# Swapping residues in a nanobody against UPF0235 protein KGY41_05715

The target was UPF0235 protein KGY41_05715, from Desulfovermiculus.

Target sequence: MYKADQCIQPQSQGCQIRIWVQPGAKKTELAGLYQGCIKVRLKAPPVDNKANRELVAFLAHTLGLKPRHIRLTSGQNSRKKIFHIQMDAQPDVSSLRRALCP

Starting nanobody: QVQLQESGGGLVQAGGSLRLSCAASERSFSSAIVGWFRQAPGREREFLAQISWVGDIKYYAESVKDRTTISRDNAKNTVYLEMNNLNADDTGIYFCAANKKAGSFPSSEFDYWGQGTQVTVSS

Structure prediction before any mutation:
Amino acid sequence: MYKADQCIQPQSQGCQIRIWVQPGAKKTELAGLYQGCIKVRLKAPPVDNKANRELVAFLAHTLGLKPRHIRLTSGQNSRKKIFHIQMDAQPDVSSLRRALCP
Amino acid sequence: QVQLQESGGGLVQAGGSLRLSCAASERSFSSAIVGWFRQAPGREREFLAQISWVGDIKYYAESVKDRTTISRDNAKNTVYLEMNNLNADDTGIYFCAANKKAGSFPSSEFDYWGQGTQVTVSS
């Protein structure tokens, strides 16, 4: 709960989510928490736009959103990334944590 | 192809609660986004809550989030809506809707709709 609250920050029109990326994995998957971020292993090799696009697609699918609802706001060339998730409705933070931190 | 059937409507006293069920025909809810909407007389259909097929991710309209809970039971292929502290403004037809596509916040992206169940709040 406390650590998940550090990773997911409510905002006026959605939330921010902090992600730690491990690129070059055999399979794209959620991998728990790491350094105050939700850790995601990605299949894509460590190429800027390809890894970022794959991460956006994965998050969109996981959250039941379209890729256009997910905007990278920080960390384009970094393993630590911050995304803004634009929502017309309020997310239940507990359900987001359960989905992203199984 | 997917058929949705709402139940649990009826007359409720102000201050009371409702518990609605949305049962689906076979096969579909394990991969669906299911939402609840309502329509008061003379108003547009209003989003209330949605639950995603992955991880039970829940979203609520700001106006009702403090008194509303959406949940599902995959074994029964059923989604539930509970709403507490009802008032006259909650009177209307309540619909469940389902969609197999991501990004279902606008009602225009829901493919399947139930026929609705009437909820009437009396004082």

Every structure and outcome here was predicted by a model, and none was tested experimentally.

Round 1. Once the binder's isoleucine 57 was swapped to phenylalanine, the predicted interaction was undermined. In the starting design, our first reference, this CDR2 residue nestled against the target's Leu63, Leu96 and Ala99. The variant could not be placed reliably. Both side chains are hydrophobic, so the ring's size or shape may have been the difficulty.

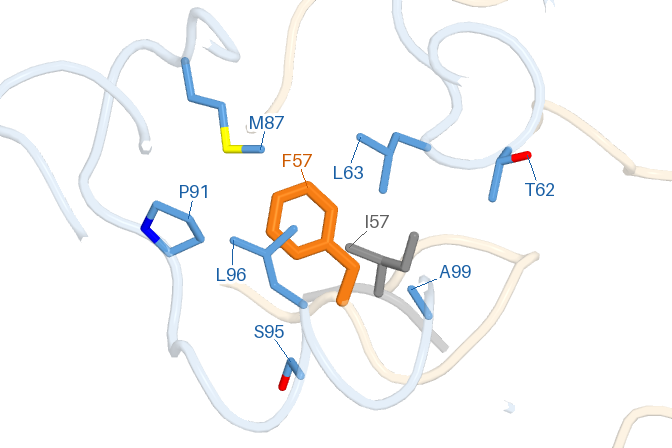
Binder isoleucine 57 to phenylalanine, with the old side chain gray, the new one orange, and target residues, including Leu63, Leu96 and Ala99, blue. Throughout, dashed lines are the polar contacts of just the one model drawn; a bond that most other predictions lack is treated as absent in the text.

Round 2. The predicted effect of swapping valine 54 to arginine, alanine 102 to glycine and glutamate 109 to aspartate was that modelled binding got weaker. In the reference, binder Val54 touched target Thr62, while in CDR3, Ala102 met target Gly64 and Leu65, and Glu109 formed salt bridges with target Lys66 and Arg68. A shorter aspartate might reach those charges less easily, but no dependable pose emerged, and no single swap could be blamed.

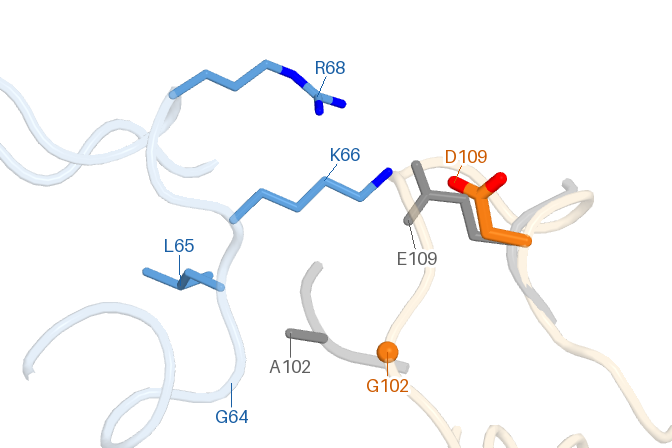
Alanine 102 to glycine and glutamate 109 to aspartate, overlaid on the reference pose near target Gly64, Leu65, Lys66 and Arg68.

Round 3. Swapping aspartate 56 to leucine, tyrosine 59 to asparagine and glutamate 109 to serine was predicted to reduce affinity compared with the reference. Tyr59, in the binder's CDR2, had hydrogen-bonded to the backbone of target Leu63 and leaned on target Met87 and Pro91. Losing both that ring and the charge of binder Glu109 plausibly hurt, although the variant's placement was uncertain.

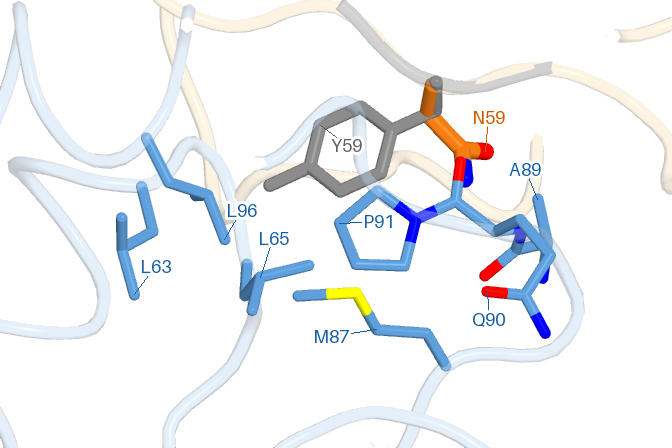
Tyrosine 59 to asparagine, overlaid on the reference pose near target Leu63, Met87 and Pro91.

Round 4. Once we had isoleucine 33 to proline, aspartate 56 to tyrosine and isoleucine 57 to phenylalanine together, the modelled interaction was weakened. The binder's Ile33, in CDR1, had only grazed target Gly64, as its Asp56 had target Ser95. No clear pose emerged. Phenylalanine at 57 had already been unfavorable alone, and its companions did not rescue it.

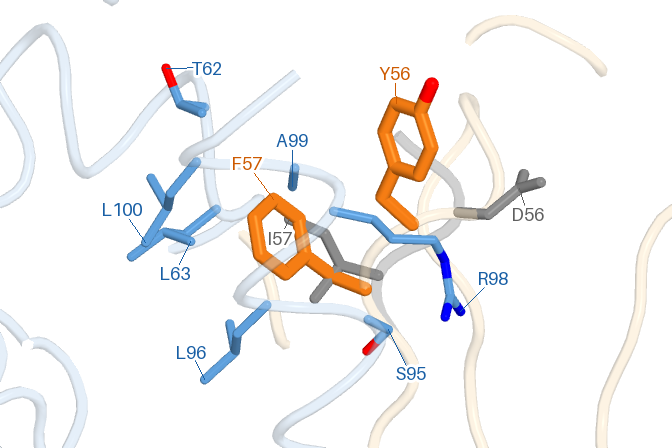
Isoleucine 57 to phenylalanine and aspartate 56 to tyrosine, overlaid on the reference pose near target Leu63, Ser95, Leu96 and Ala99.

Round 5. The likely effect of aspartate 56 to isoleucine, glycine 103 to leucine and glutamate 109 to aspartate was that predicted binding got weaker. Binder Gly103 had shared a backbone hydrogen bond with target Gly64. That bond or the CDR3 salt bridges may have been disturbed, but with combined swaps and no trustworthy pose, the cause stayed open.

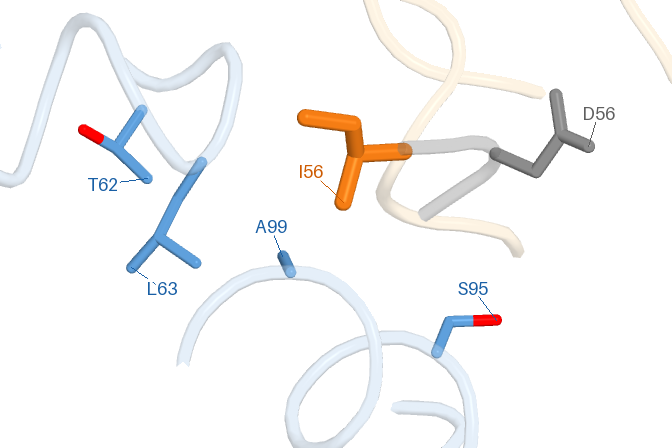
Aspartate 56 to isoleucine, beside target Thr62, Leu63, Ser95 and Ala99.

Round 6. Valine 54 to tyrosine, compared with the reference, was predicted to lower affinity. The valine had rested against target Thr62. Perhaps a broad, rigid ring fitted poorly there, though the model gave no reliable arrangement to confirm it. The starting design remained our reference.

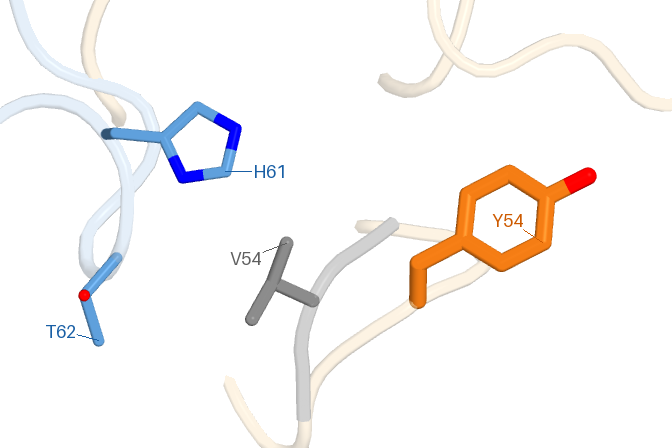
Valine 54 to tyrosine, overlaid on the reference pose near target His61 and Thr62.

Round 7. Once glycine 55 was swapped to asparagine, the predicted interaction was greatly strengthened. This CDR2 glycine had merely brushed target Ser95 and Ala99. Asparagine hydrogen-bonded to the backbone of target Thr62 and sat against Ala99, so its small amide probably helped anchor the loop. Elsewhere, binder Gln50 gained a hydrogen bond to the target's Gly64 backbone and binder Glu62 met target Gln90, while binder Val54 and Ala102 let go of target Thr62 and Leu65, respectively. This became the reference.

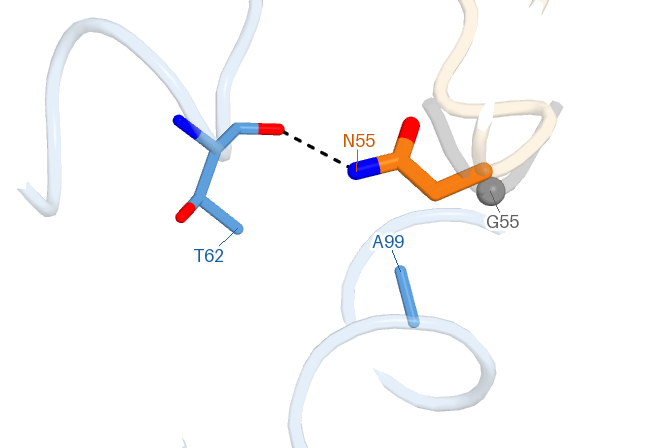
Glycine 55 to asparagine, beside target Thr62 and Ala99.

Round 8. The expected effect of phenylalanine 105 to methionine was that binding got neither stronger nor weaker. This CDR3 ring had lain against the target's Leu65, His69, Met87 and Ala89, and methionine kept only Ala89. Apparently another hydrophobic side chain could serve, even with less contact. The reference kept its phenylalanine.

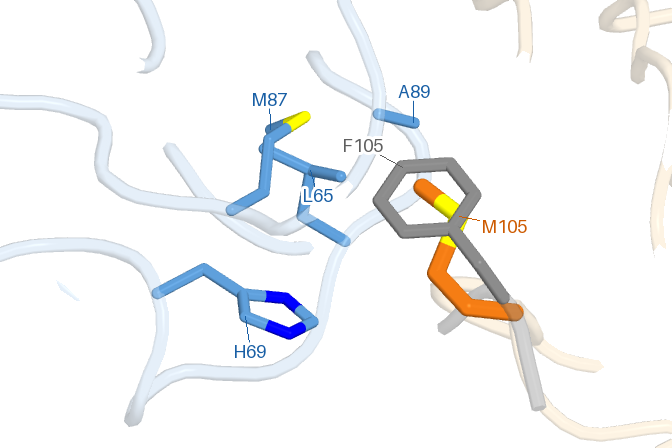
Phenylalanine 105 to methionine, beside target Leu65, His69, Met87 and Ala89.

Round 9. Tyrosine 59 to phenylalanine, compared with the reference, was predicted to reduce affinity. The ring still met the target's Leu65, Met87 and Pro91, and added Ala89, but without the hydroxyl its hydrogen bond to the Leu63 backbone was gone. Binder Gln50 also lost its bond to target Gly64, and binder Phe105 its contact with target Leu65. Packing alone seemed unable to replace that polar anchor.

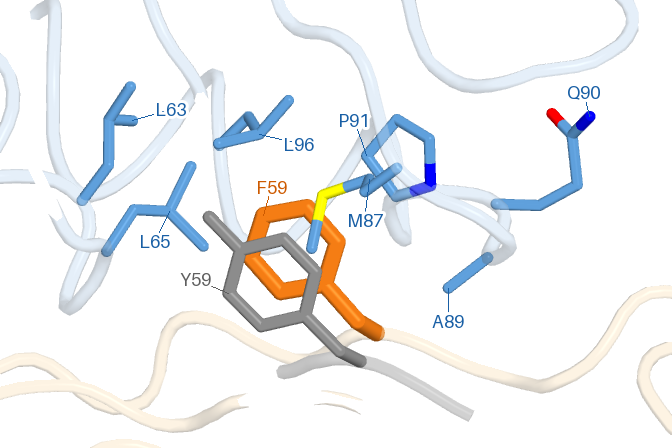
Tyrosine 59 to phenylalanine, among target Leu63, Leu65, Met87, Ala89 and Pro91.

Round 10. Once phenylalanine 105 was swapped to glutamate, the computed interaction was undermined. Glutamate made no lasting contact with the target, and the bond from binder Gln50 to target Gly64 disappeared. Unlike methionine, a carboxylate is costly to take out of water, which probably made it a poor partner for this largely hydrophobic patch.

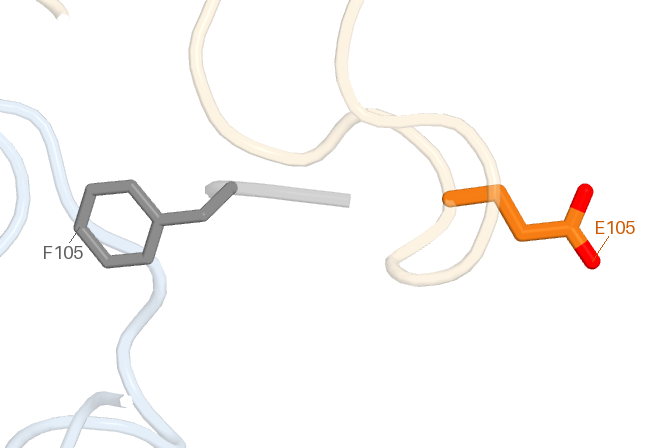
Phenylalanine 105 to glutamate, with the old binder overlaid on the new pose and no target residue near enough to draw.

Round 11. The likely effect of serine 52 to tyrosine was stronger predicted binding. The CDR2 serine had made no steady contact. Tyrosine hydrogen-bonded to the backbone of target His61 and lay along target Thr62, Leu63 and Gly64. Its longer reach apparently outweighed the loss of binder Gln50's bond to Gly64, and Tyr52 joined Asn55 in the new reference.

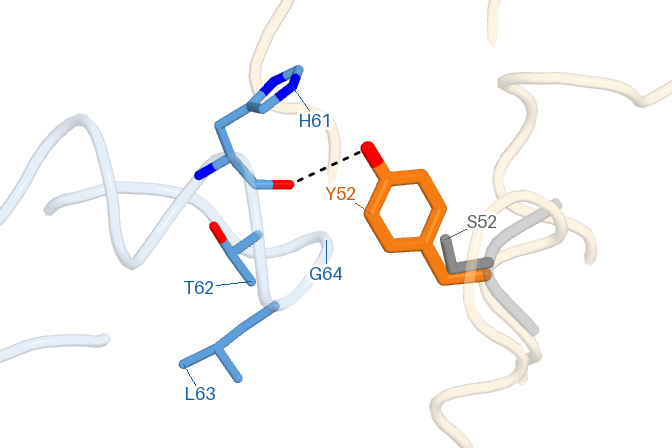
Serine 52 to tyrosine, beside target His61, Thr62, Leu63 and Gly64.

Round 12. Alanine 102 to glycine, compared with the reference, was predicted to preserve affinity. By now the alanine had no consistent partner, while glycine made a hydrogen bond through its backbone to target Lys66. Extra loop flexibility may have offset that gain, and the reference stayed as it was.

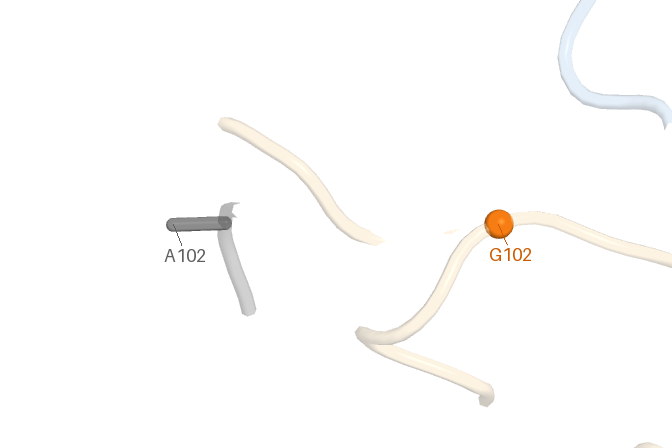
Alanine 102 to glycine, with the old binder overlaid on the new pose and no target residue within drawing range.

Round 13. Once tyrosine 52 was swapped to threonine, the modelled interaction was weakened. Threonine only skimmed target Leu63 and Gly64 and lacked the bond to His61, and binder Glu109 lost its salt bridge with target Arg68. Like serine, threonine carries a hydroxyl, but it was presumably too short to deliver it. Tyr52 stayed.

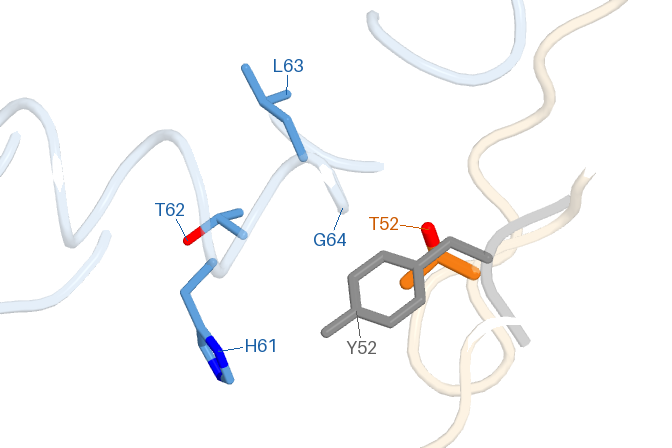
Tyrosine 52 to threonine, beside target His61, Thr62, Leu63 and Gly64.

Round 14. The likely effect of tyrosine 59 to histidine was much weaker predicted binding. Tyrosine had bonded to the target's Leu63 backbone while covering Leu65, Met87 and Pro91. The variant found no convincing pose. Being shorter and more polar, histidine may have compromised both the bond and the packing, whereas phenylalanine had kept the packing.

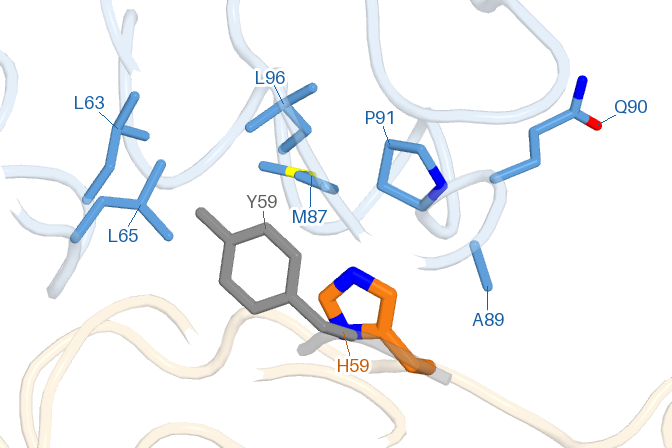
Tyrosine 59 to histidine, among target Leu63, Leu65, Met87 and Pro91.

Round 15. Asparagine 55 to aspartate, tyrosine 59 to serine and phenylalanine 105 to leucine were together predicted to reduce affinity sharply. Aspartate cannot donate a hydrogen bond as asparagine probably did to target Thr62, and serine removed the ring at 59. Binder Phe105 only grazed target Leu65 in this reference, so the CDR2 swaps were the likelier causes, though none was isolated and the pose was unresolved.

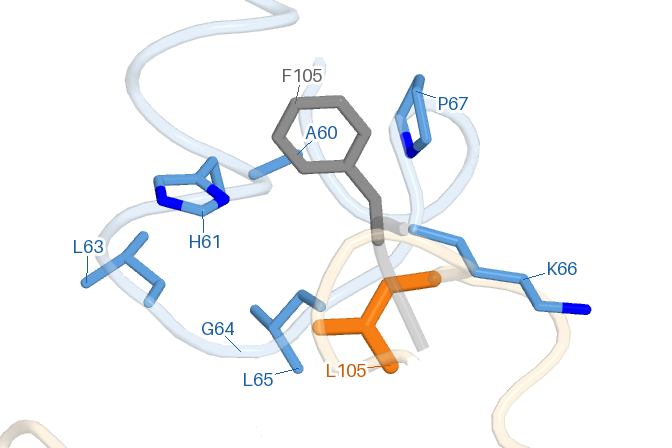
Phenylalanine 105 to leucine, overlaid on the reference pose near target Gly64, Leu65 and Lys66.

Round 16. Once serine 28 to leucine, alanine 102 to glycine and glycine 103 to valine were made, the predicted interaction was strengthened. None of the old residues had held a steady contact. Now binder Val103 pressed against target Lys66, binder Gly102 brushed target Gly64 and Leu65, and Leu28, in CDR1, still had no partner. Binder Ser104 gained hydrogen bonds to the target's Gly64 backbone, although binder Ile33, Tyr52 and Glu109 lost contacts with target Gly64, Thr62 and Arg68, respectively. A resettled CDR3 may explain the gain, but the credit belonged to the set, and all three swaps entered the reference.

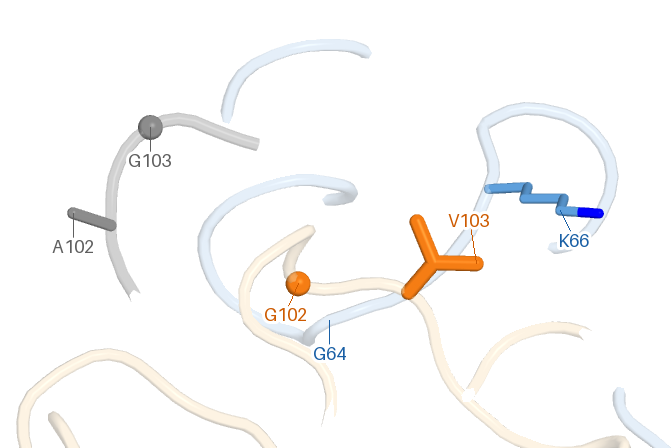
Alanine 102 to glycine and glycine 103 to valine, with the old binder overlaid on the new pose near target Gly64 and Lys66.

Round 17. The likely effect of isoleucine 57 to glutamine was that computed binding got far weaker. Isoleucine had still been tucked against target Leu63, Leu96 and Ala99, and the variant could not be positioned with confidence. A polar amide probably found little among those nonpolar side chains to repay its loss of water.

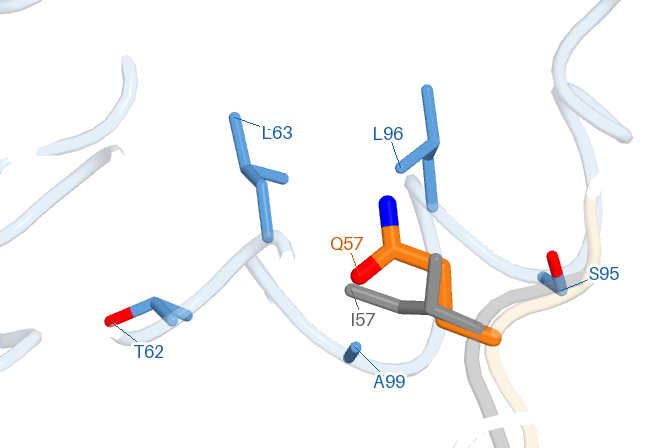
Isoleucine 57 to glutamine, overlaid on the reference pose near target Leu63, Leu96 and Ala99.

Round 18. Aspartate 56 to threonine, isoleucine 57 to arginine and lysine 58 to arginine were predicted to reduce affinity greatly against the reference. Binder Asp56 had only skirted target Ser95 and Arg98, while binder Lys58 had bonded through its backbone to target Asp92 and Ser95. No reliable pose emerged. Plausibly, the set put a charge against the hydrophobic patch and made the loop more positive beside target Arg98.

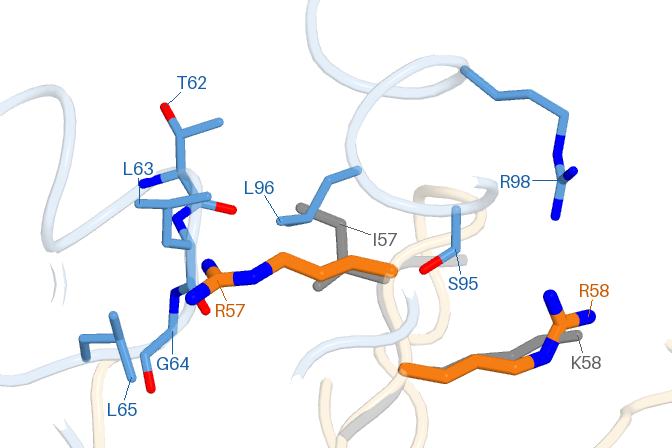
Isoleucine 57 to arginine and lysine 58 to arginine, overlaid on the reference pose near target Leu63, Ser95, Leu96 and Arg98.

Round 19. Once valine 54 to arginine, lysine 101 to glycine and proline 106 to lysine were made, the predicted interaction was preserved at about the reference level. None of these positions had held a steady contact, and afterwards only Arg54 brushed target His61. Binder Ile33, Tyr52 and Ser104 picked up target Gly64, Thr62 and Arg68, respectively, while binder Val103 left target Lys66 and Ser104 lost its bonds to Gly64. Gains and losses seemed to cancel, and the reference stood.

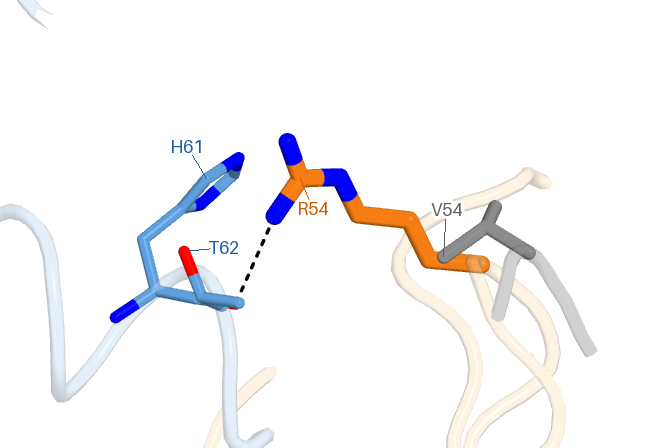
Valine 54 to arginine, beside target His61 and Thr62.

So the best design was the one from round 16, predicted to bind far better than the start, with a confidently modelled interface. It carried serine 28 to leucine, serine 52 to tyrosine, glycine 55 to asparagine, alanine 102 to glycine and glycine 103 to valine.

Final nanobody: QVQLQESGGGLVQAGGSLRLSCAASERLFSSAIVGWFRQAPGREREFLAQIYWVNDIKYYAESVKDRTTISRDNAKNTVYLEMNNLNADDTGIYFCAANKKGVSFPSSEFDYWGQGTQVTVSS

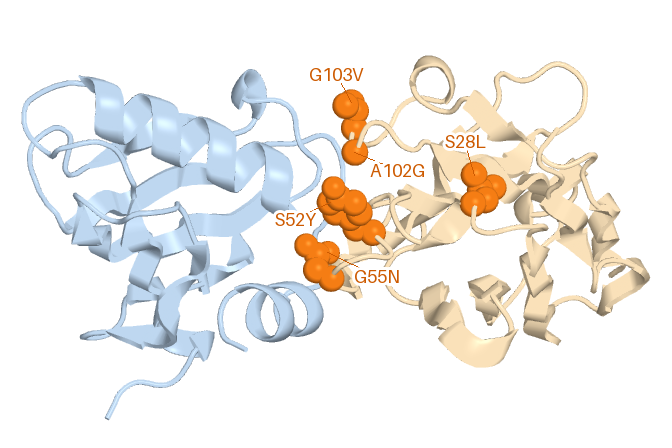
The whole final complex, with the target pale blue, the binder pale orange, and side chains that differ from the start as orange spheres.

What, then, did this target want? Above all, the predictions favored a CDR2 that combined packing with hydrogen bonds to the target's backbone from His61 to Leu63. On the binder, that meant a far-reaching tyrosine at 52, a small neutral amide at 55, and a tyrosine at 59 with both ring and hydroxyl. Between them, the aliphatic Ile57 suited the target's Leu63, Leu96 and Ala99.

Around that core, the backbones of binder Lys58 and Tyr60 paired with target Asp92 and Gln90, and the binder's framework residues Glu62 and Lys65 also met Gln90. In CDR3, the favored design had a hydrophobic residue at 105, Ser104 bonded to target Gly64, and Val103 and the acidic Glu109 engaged with target Lys66, although only 105 among these was tested alone.

As for what to avoid, the predictions argued against an aromatic or polar replacement at binder position 57, a short side chain at 52, tyrosine at 54, a negative charge at 105, and giving up the tyrosine at 59.